Tuning a minibinder against a Rhizobium HicB family antitoxin

The target, a HicB family antitoxin from Rhizobium or one domain of it: MNAVTIQIPDDMHESVKAIAAEKGVDVATLLIDVTESIIREHDAEMRFRKRAEFGAGHDDEALALLRRK

The starting binder, 88 residues long: SLIENIYRAAAELEGKLDDPKASKEQIKEAFDNAVDAIAAVAKNVPDRAIVQLALLGVYPLIVRSRELEVDADYEKLERLFEEYEPPQ

Backbone model:
Amino acid sequence: MNAVTIQIPDDMHESVKAIAAEKGVDVATLLIDVTESIIREHDAEMRFRKRAEFGAGHDDEALALLRRK
Amino acid sequence: SLIENIYRAAAELEGKLDDPKASKEQIKEAFDNAVDAIAAVAKNVPDRAIVQLALLGVYPLIVRSRELEVDADYEKLERLFEEYEPPQ
């Protein structure tokens, strides 16, 4: 487990605390949840782009497949 | 964002295709959700290149779905491509 320390402006800190309170979590939990979401979204995009690269190598087959009844 | 919905829906479809316990109905639902995500971009984003790339990004999943004989909404996907494909 690693710690990450950031310095943020006071108004940003107050906003993050207010958002966490609205969601019923502490700031640390909110940031962990956001970080997990960032990672998950990035992985989904990278996987999609890899499929698109593979599909691009089959351009004629992809077009024929989409045009089939 | 709408584009991120396509990425997520495709990942969910691929997960169902990889899952030996997933039923054809579950795969159909994930497939149709991915098509709907692409349709939403096509309706709301005036960028044909993004829609065409999205269709190519799901192509390997289409092949797998047809091989499993999943009765998904392939006609809707074909209509999306026909609407956005330029003539060769």

The site is a largely helical stretch of the target, from E41 to R68. Binder helix 1 lies against target A44, E45 and F48, helix 3 runs from target R51 to L66, and helix 4 meets target L63, L66 and R67. All structures and outcomes here are computed predictions, untested by experiment. Each design modifies the current lead, initially the starting binder.

1. Q: Do Y7Q and Q88M reduce how well the binder holds the target? A: Yes, the predicted hold is greatly reduced. Binder Y7 rests on target A44, E45 and F48, while Q88, in a loop, has no steady partner. The variant cannot be placed reliably. Losing the aromatic ring is the likelier cause, though the changes are not separated.

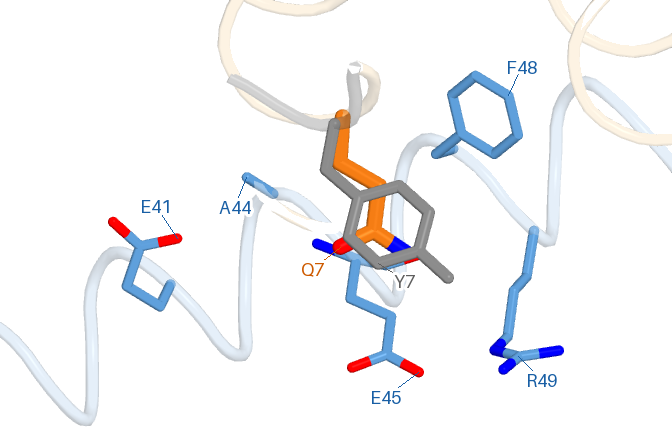
Y7Q overlaid on the earlier pose near target A44, E45 and F48, with the old side chain gray, the new one orange and target residues blue. Dashes in these pictures mark polar contacts in a single prediction; the text goes by what most predictions agree on, which may be fewer bonds.

2. Q: Does the I62L, E85W variant hold on more tightly? A: Seemingly not; its modelled grip stays similar. Either side chain at binder position 62 meets target L66. The loop tryptophan reaches target D59 and L63, but binder L77 leaves target L66, perhaps offsetting that gain.

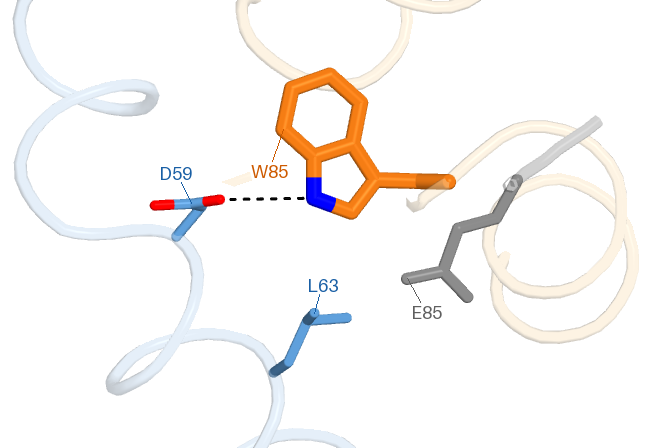
E85W near target D59 and L63, with the old binder overlaid on the new pose.

3. Q: Do V58M and Y59R cost us anything in binding? A: Yes, predicted binding falls. On helix 3, V58 only grazes target F48, but Y59 spreads over target G55, H58, E61, A62 and L65 and hydrogen-bonds to E61. No dependable pose emerges. Arginine may replace that broad ring poorly, although methionine could share the blame.

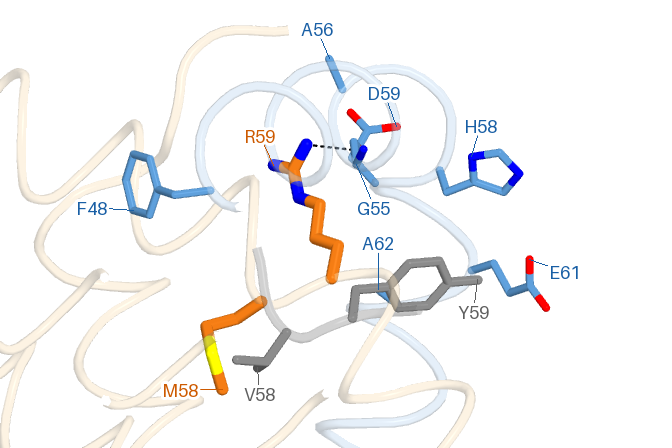
V58M and Y59R near target F48, H58, E61 and A62.

4. Q: Does G57L make a better or a worse binder? A: A far worse one, by prediction. Binder G57, on helix 3, sits close enough for its backbone to hydrogen-bond to target R51. Leucine probably obstructs that approach, though the variant's placement is uncertain.

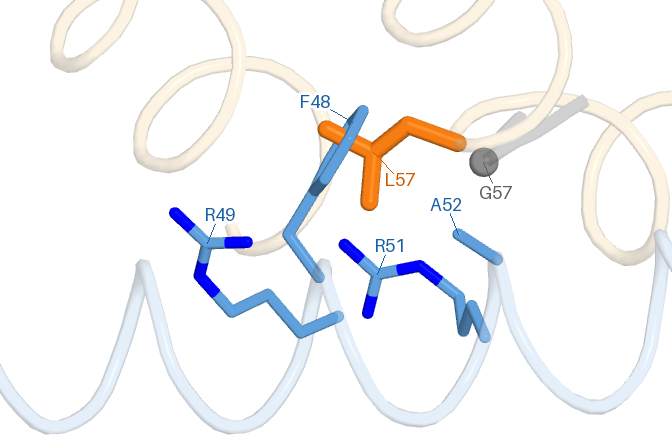
G57L overlaid on the earlier pose near target F48, R51 and A52.

5. Q: May I ask whether E14G weakens the hold? A: Yes, the computed hold is reduced. Binder E14 forms salt bridges with target R47 and R51. The variant has no trustworthy pose, but glycine removes the complementary charge and may also destabilize helix 1.

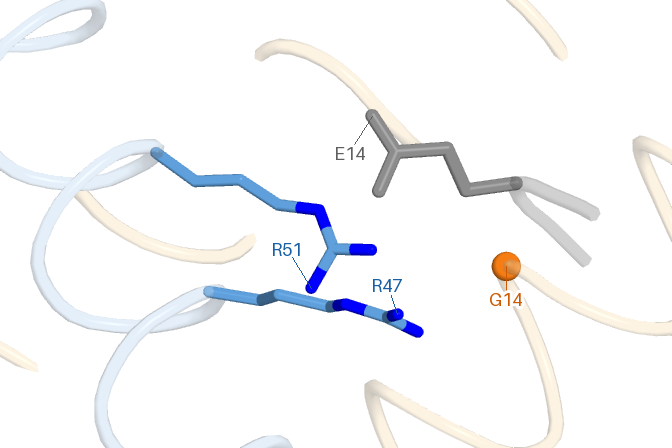
E14G beside target R47 and R51.

6. Q: Does the L53Y variant grip more tightly? A: Seemingly not; its predicted grip stays similar. On helix 3, tyrosine keeps leucine's contact with target A52 and adds F48. Meanwhile, binder Y59 loses target H58 and E61, so gains and losses may cancel.

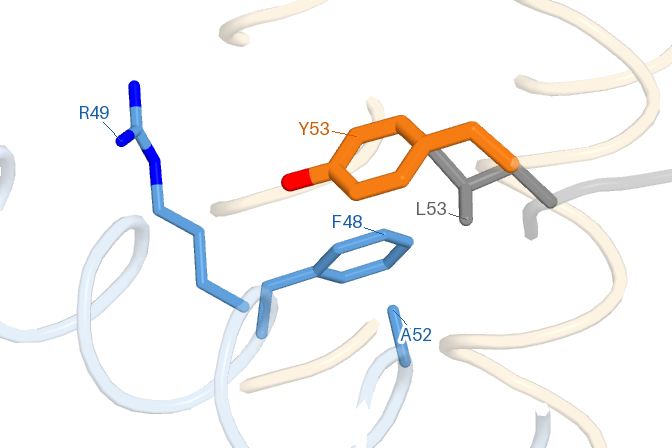
L53Y beside target F48, R49 and A52.

7. Q: Does Y7I cost us any binding? A: Yes, modelled binding declines, and no reliable pose results. Isoleucine is hydrophobic, but probably too short to cover target A44, E45 and F48 as tyrosine does.

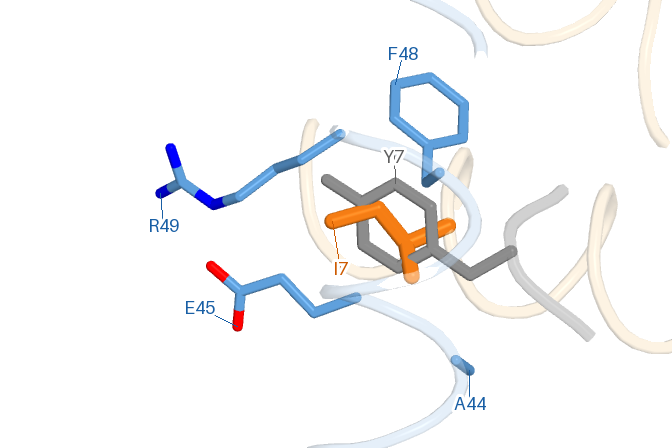
Y7I near target A44, E45 and F48.

8. Q: Could you assess whether Y7V makes a better or a worse binder? A: A worse predicted binder, again without a settled pose. Valine offers still less surface to the patch around target F48. With glutamine and isoleucine also falling short, this position appears to favor a large, flat ring.

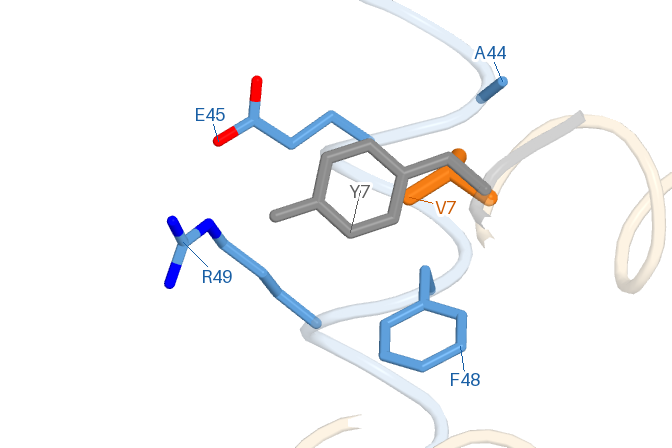
Y7V overlaid on the earlier pose near target A44, E45 and F48.

9. Q: Does E4Q reduce the hold on the target? A: No, the predicted hold becomes firmer. On helix 1, E4 puts a negative charge near target E41. Glutamine, similar in size but neutral, lies against that residue and hydrogen-bonds to its backbone, plausibly turning repulsion into attraction. This design becomes the current lead.

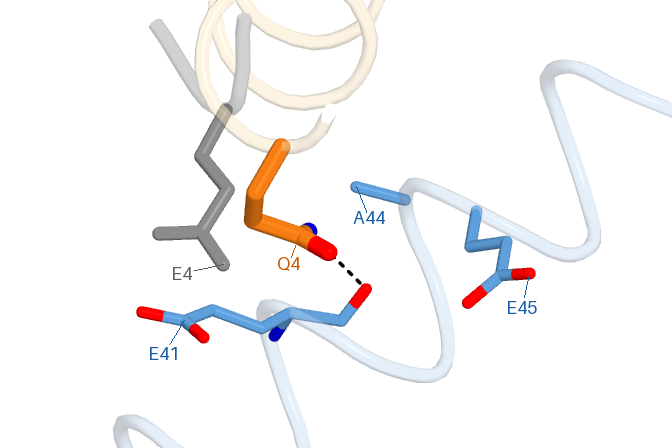
E4Q beside target E41, A44 and E45.

10. Q: Does the L53F, E78A variant hold on more tightly? A: Seemingly yes, as modelled. Binder F53 extends the contact with target A52 to F48 and R49. On helix 4, A78 still touches target L66 and R67, while the salt bridge to R67 passes from binder E78 to E75. Neither change can be credited alone, and both enter the current lead.

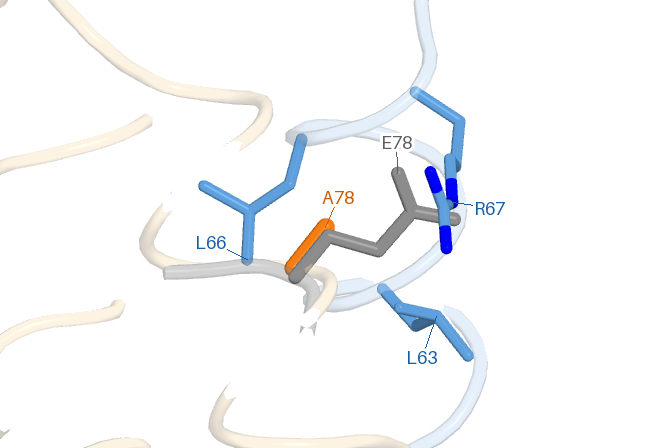
E78A beside target L63, L66 and R67.

11. Q: Does Y59T cost us anything? A: No cost; predicted binding holds. Tyrosine now touches target H58, E61 and A62, whereas threonine meets G55 and A62. The ring thus seems dispensable, though the current lead keeps it.

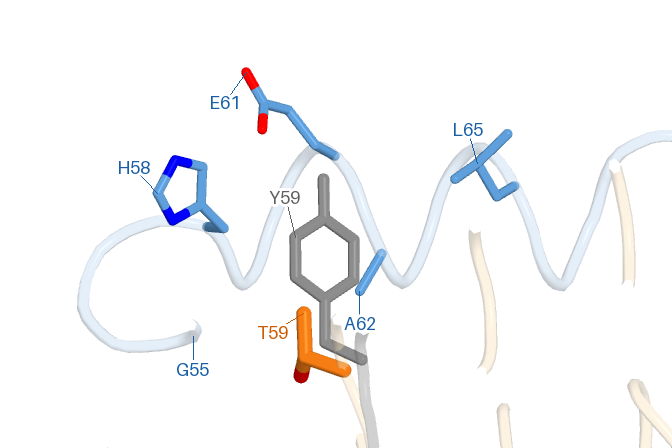
Y59T near target G55, H58, E61 and A62.

12. Q: Is the binder better or worse with R66F? A: It is predicted to be worse. From helix 3, arginine hydrogen-bonds to the backbone of target L65, L66 and R68, where a helix ends. Phenylalanine still touches target L65 but cannot make those bonds, which apparently outweigh any repulsion from target R68.

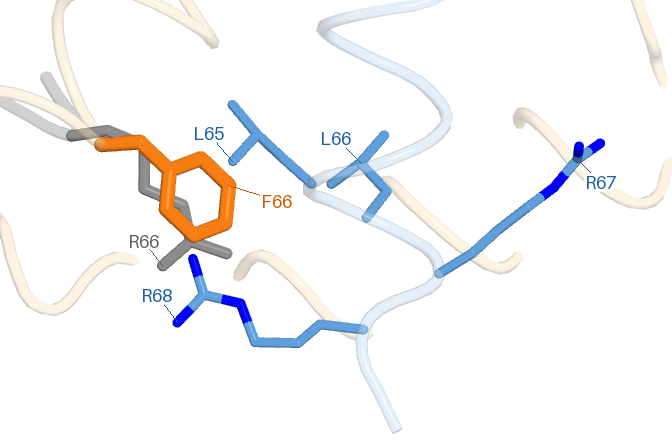
R66F beside target L65, L66 and R68.

13. Q: Do A78F and F81Y loosen the hold? A: Yes, the computed hold is reduced. On helix 4, F78 keeps alanine's partners, target L66 and R67, and Y81 turns a glancing touch on target L63 into contact with L63 and L66. Binder I62 loses target L65, so the added bulk may shift the fit, but the cause is unclear.

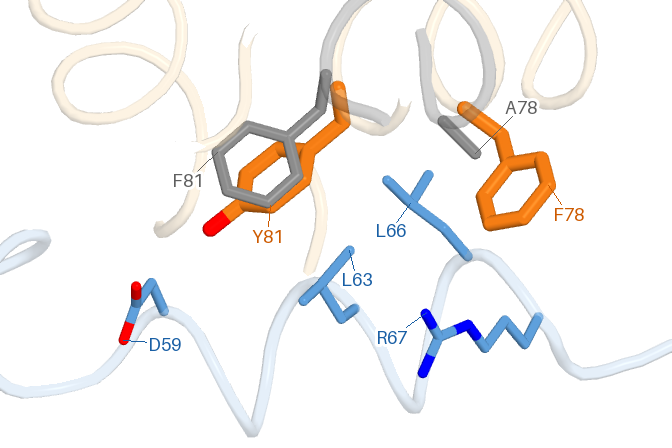
A78F and F81Y near target L63, L66 and R67.

14. Q: Does the A54L variant hold more tightly? A: Seemingly not; its expected grip stays similar. On helix 3, leucine settles against target F48, which alanine only brushes. That ring already has several binder neighbors, so another may add little.

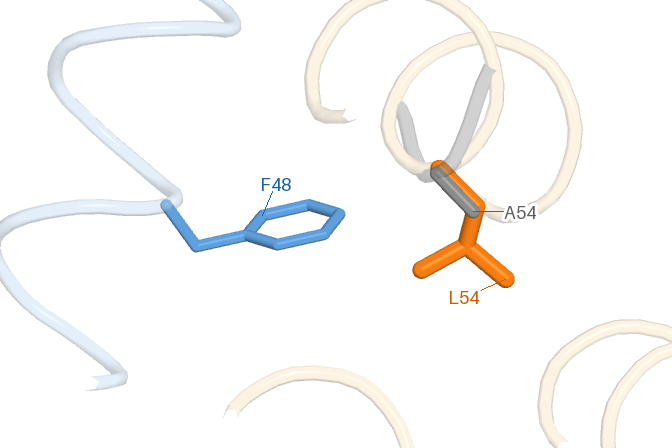
A54L beside target F48.

15. Q: Does L56N cost us any binding? A: No, it brings a large predicted gain. On helix 3, asparagine keeps leucine's contacts with target A52 and G55 and adds A56, in the adjoining loop. Binder Y59 and P60 also close onto target G55, while binder E14 sits less snugly against target R47 and R51. A compact polar residue may suit the exposed backbone of this turn. L56N joins the current lead.

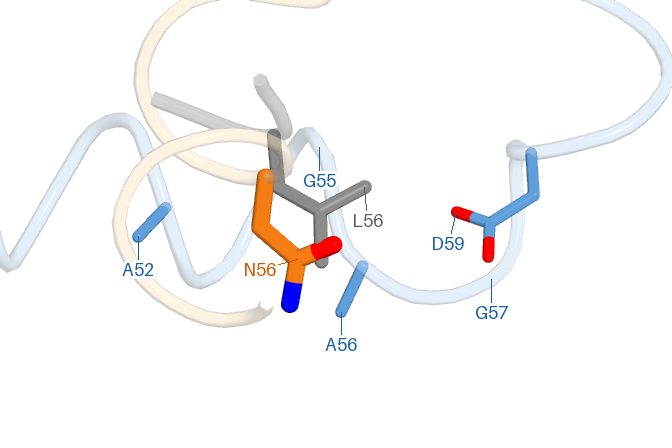
L56N near target A52, G55 and A56.

16. Q: Do I6V and Y74F make a better or a worse binder? A: Neither; predicted binding stays comparable. Valine on helix 1 still meets target F48, and phenylalanine on helix 4 still meets target L66, so these trims seem to preserve the hydrophobic fit.

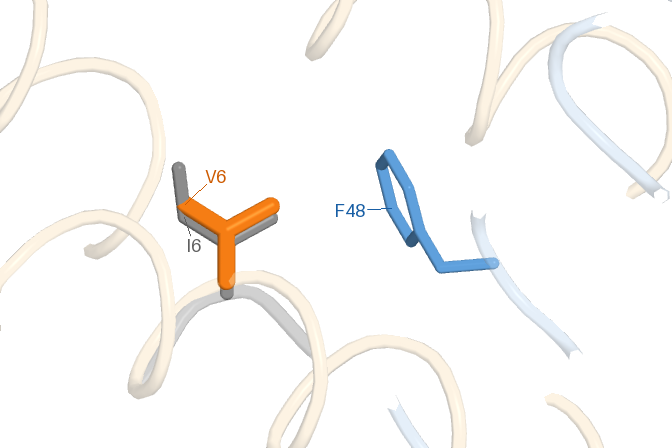
I6V beside target F48.

17. Q: Does F53V reduce the hold? A: No, the modelled hold is about the same. Phenylalanine covers target F48, R49 and A52, whereas valine only skims F48 and A52. The contacts do not explain this tolerance, which cautions against crediting the ring for design 10.

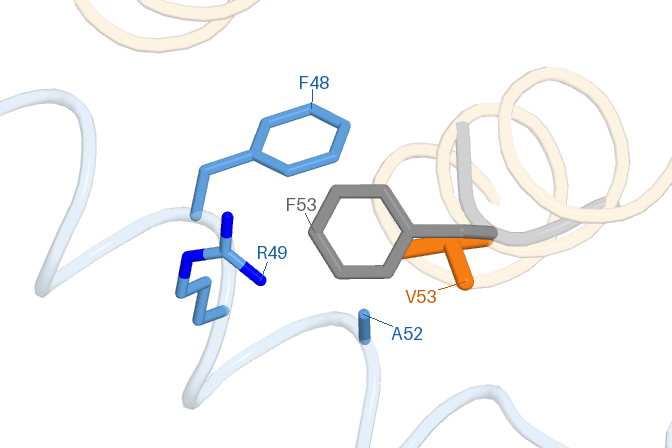
F53V near target F48, R49 and A52.

18. Q: Does the R8D variant grip more tightly? A: Seemingly not; its predicted grip stays similar. On helix 1, arginine now makes only faint contact with target A44. Aspartate forms a salt bridge with target R40 but approaches target E41, so attraction and repulsion may balance.

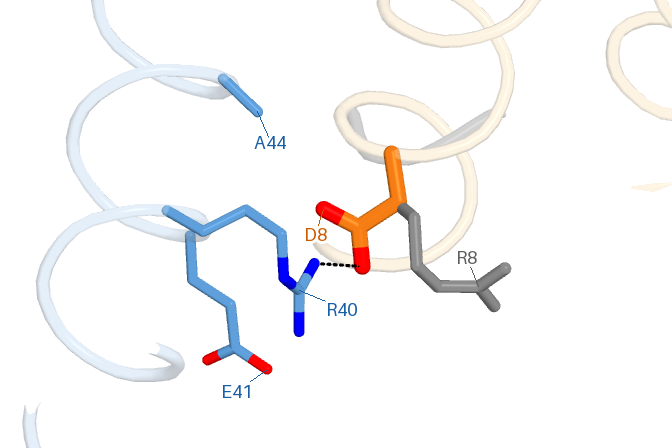
R8D near target R40, E41 and A44.

19. Q: Do N56S and A78E cost us anything? A: No cost; computed binding holds. Serine keeps target A52 and A56 but loses G55, and binder E78 takes back from E75 the salt bridge to target R67. Both positions seem to allow some latitude, and the current lead stands.

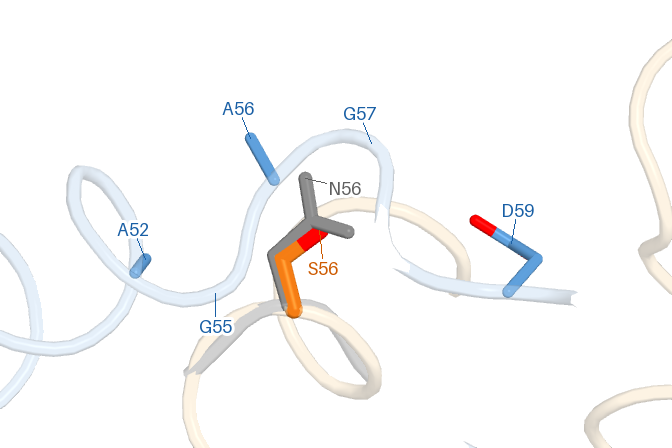
N56S near target A52, G55 and A56.

The best is design 15, which carries E4Q, L53F, L56N and E78A and is predicted to bind far better than the start: SLIQNIYRAAAELEGKLDDPKASKEQIKEAFDNAVDAIAAVAKNVPDRAIVQFALNGVYPLIVRSRELEVDADYEKLARLFEEYEPPQ

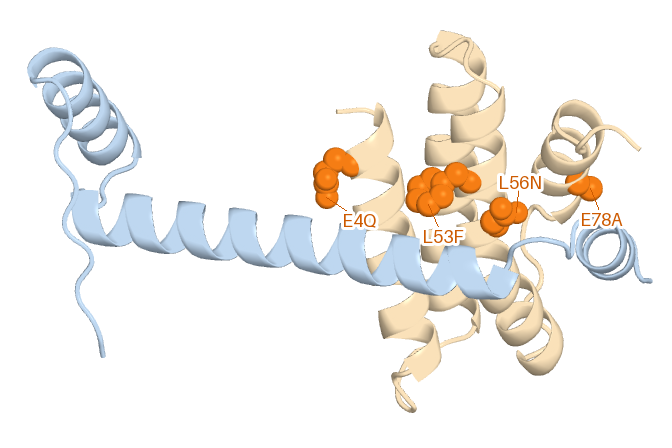
The final complex, with the target pale blue, the binder pale orange and the side chains that differ from the start as orange spheres.

What does this target want from a binder? On helix 1, the predictions favor a neutral polar residue at position 4 beside target E41, tyrosine at 7 against target F48, and an acid at 14 facing target R47 and R51. On helix 3, they favor a compact polar residue at 56 by the target's loop, glycine at 57 for a close approach, and arginine at 66 to bond with the target's backbone. Binder I62, Y74, L77 and F81 form a hydrophobic patch around target L66, with helix 4 acids available to target R67. Binder positions 8, 53, 54 and 59 tolerate some variation.

The predictions argue against an acid at binder position 4, smaller side chains at 7, bulk at 57, enlarging 78 and 81 together, and giving up the polar bonds at 14 or 66. Extra hydrophobic contact alone does not reliably improve predicted binding.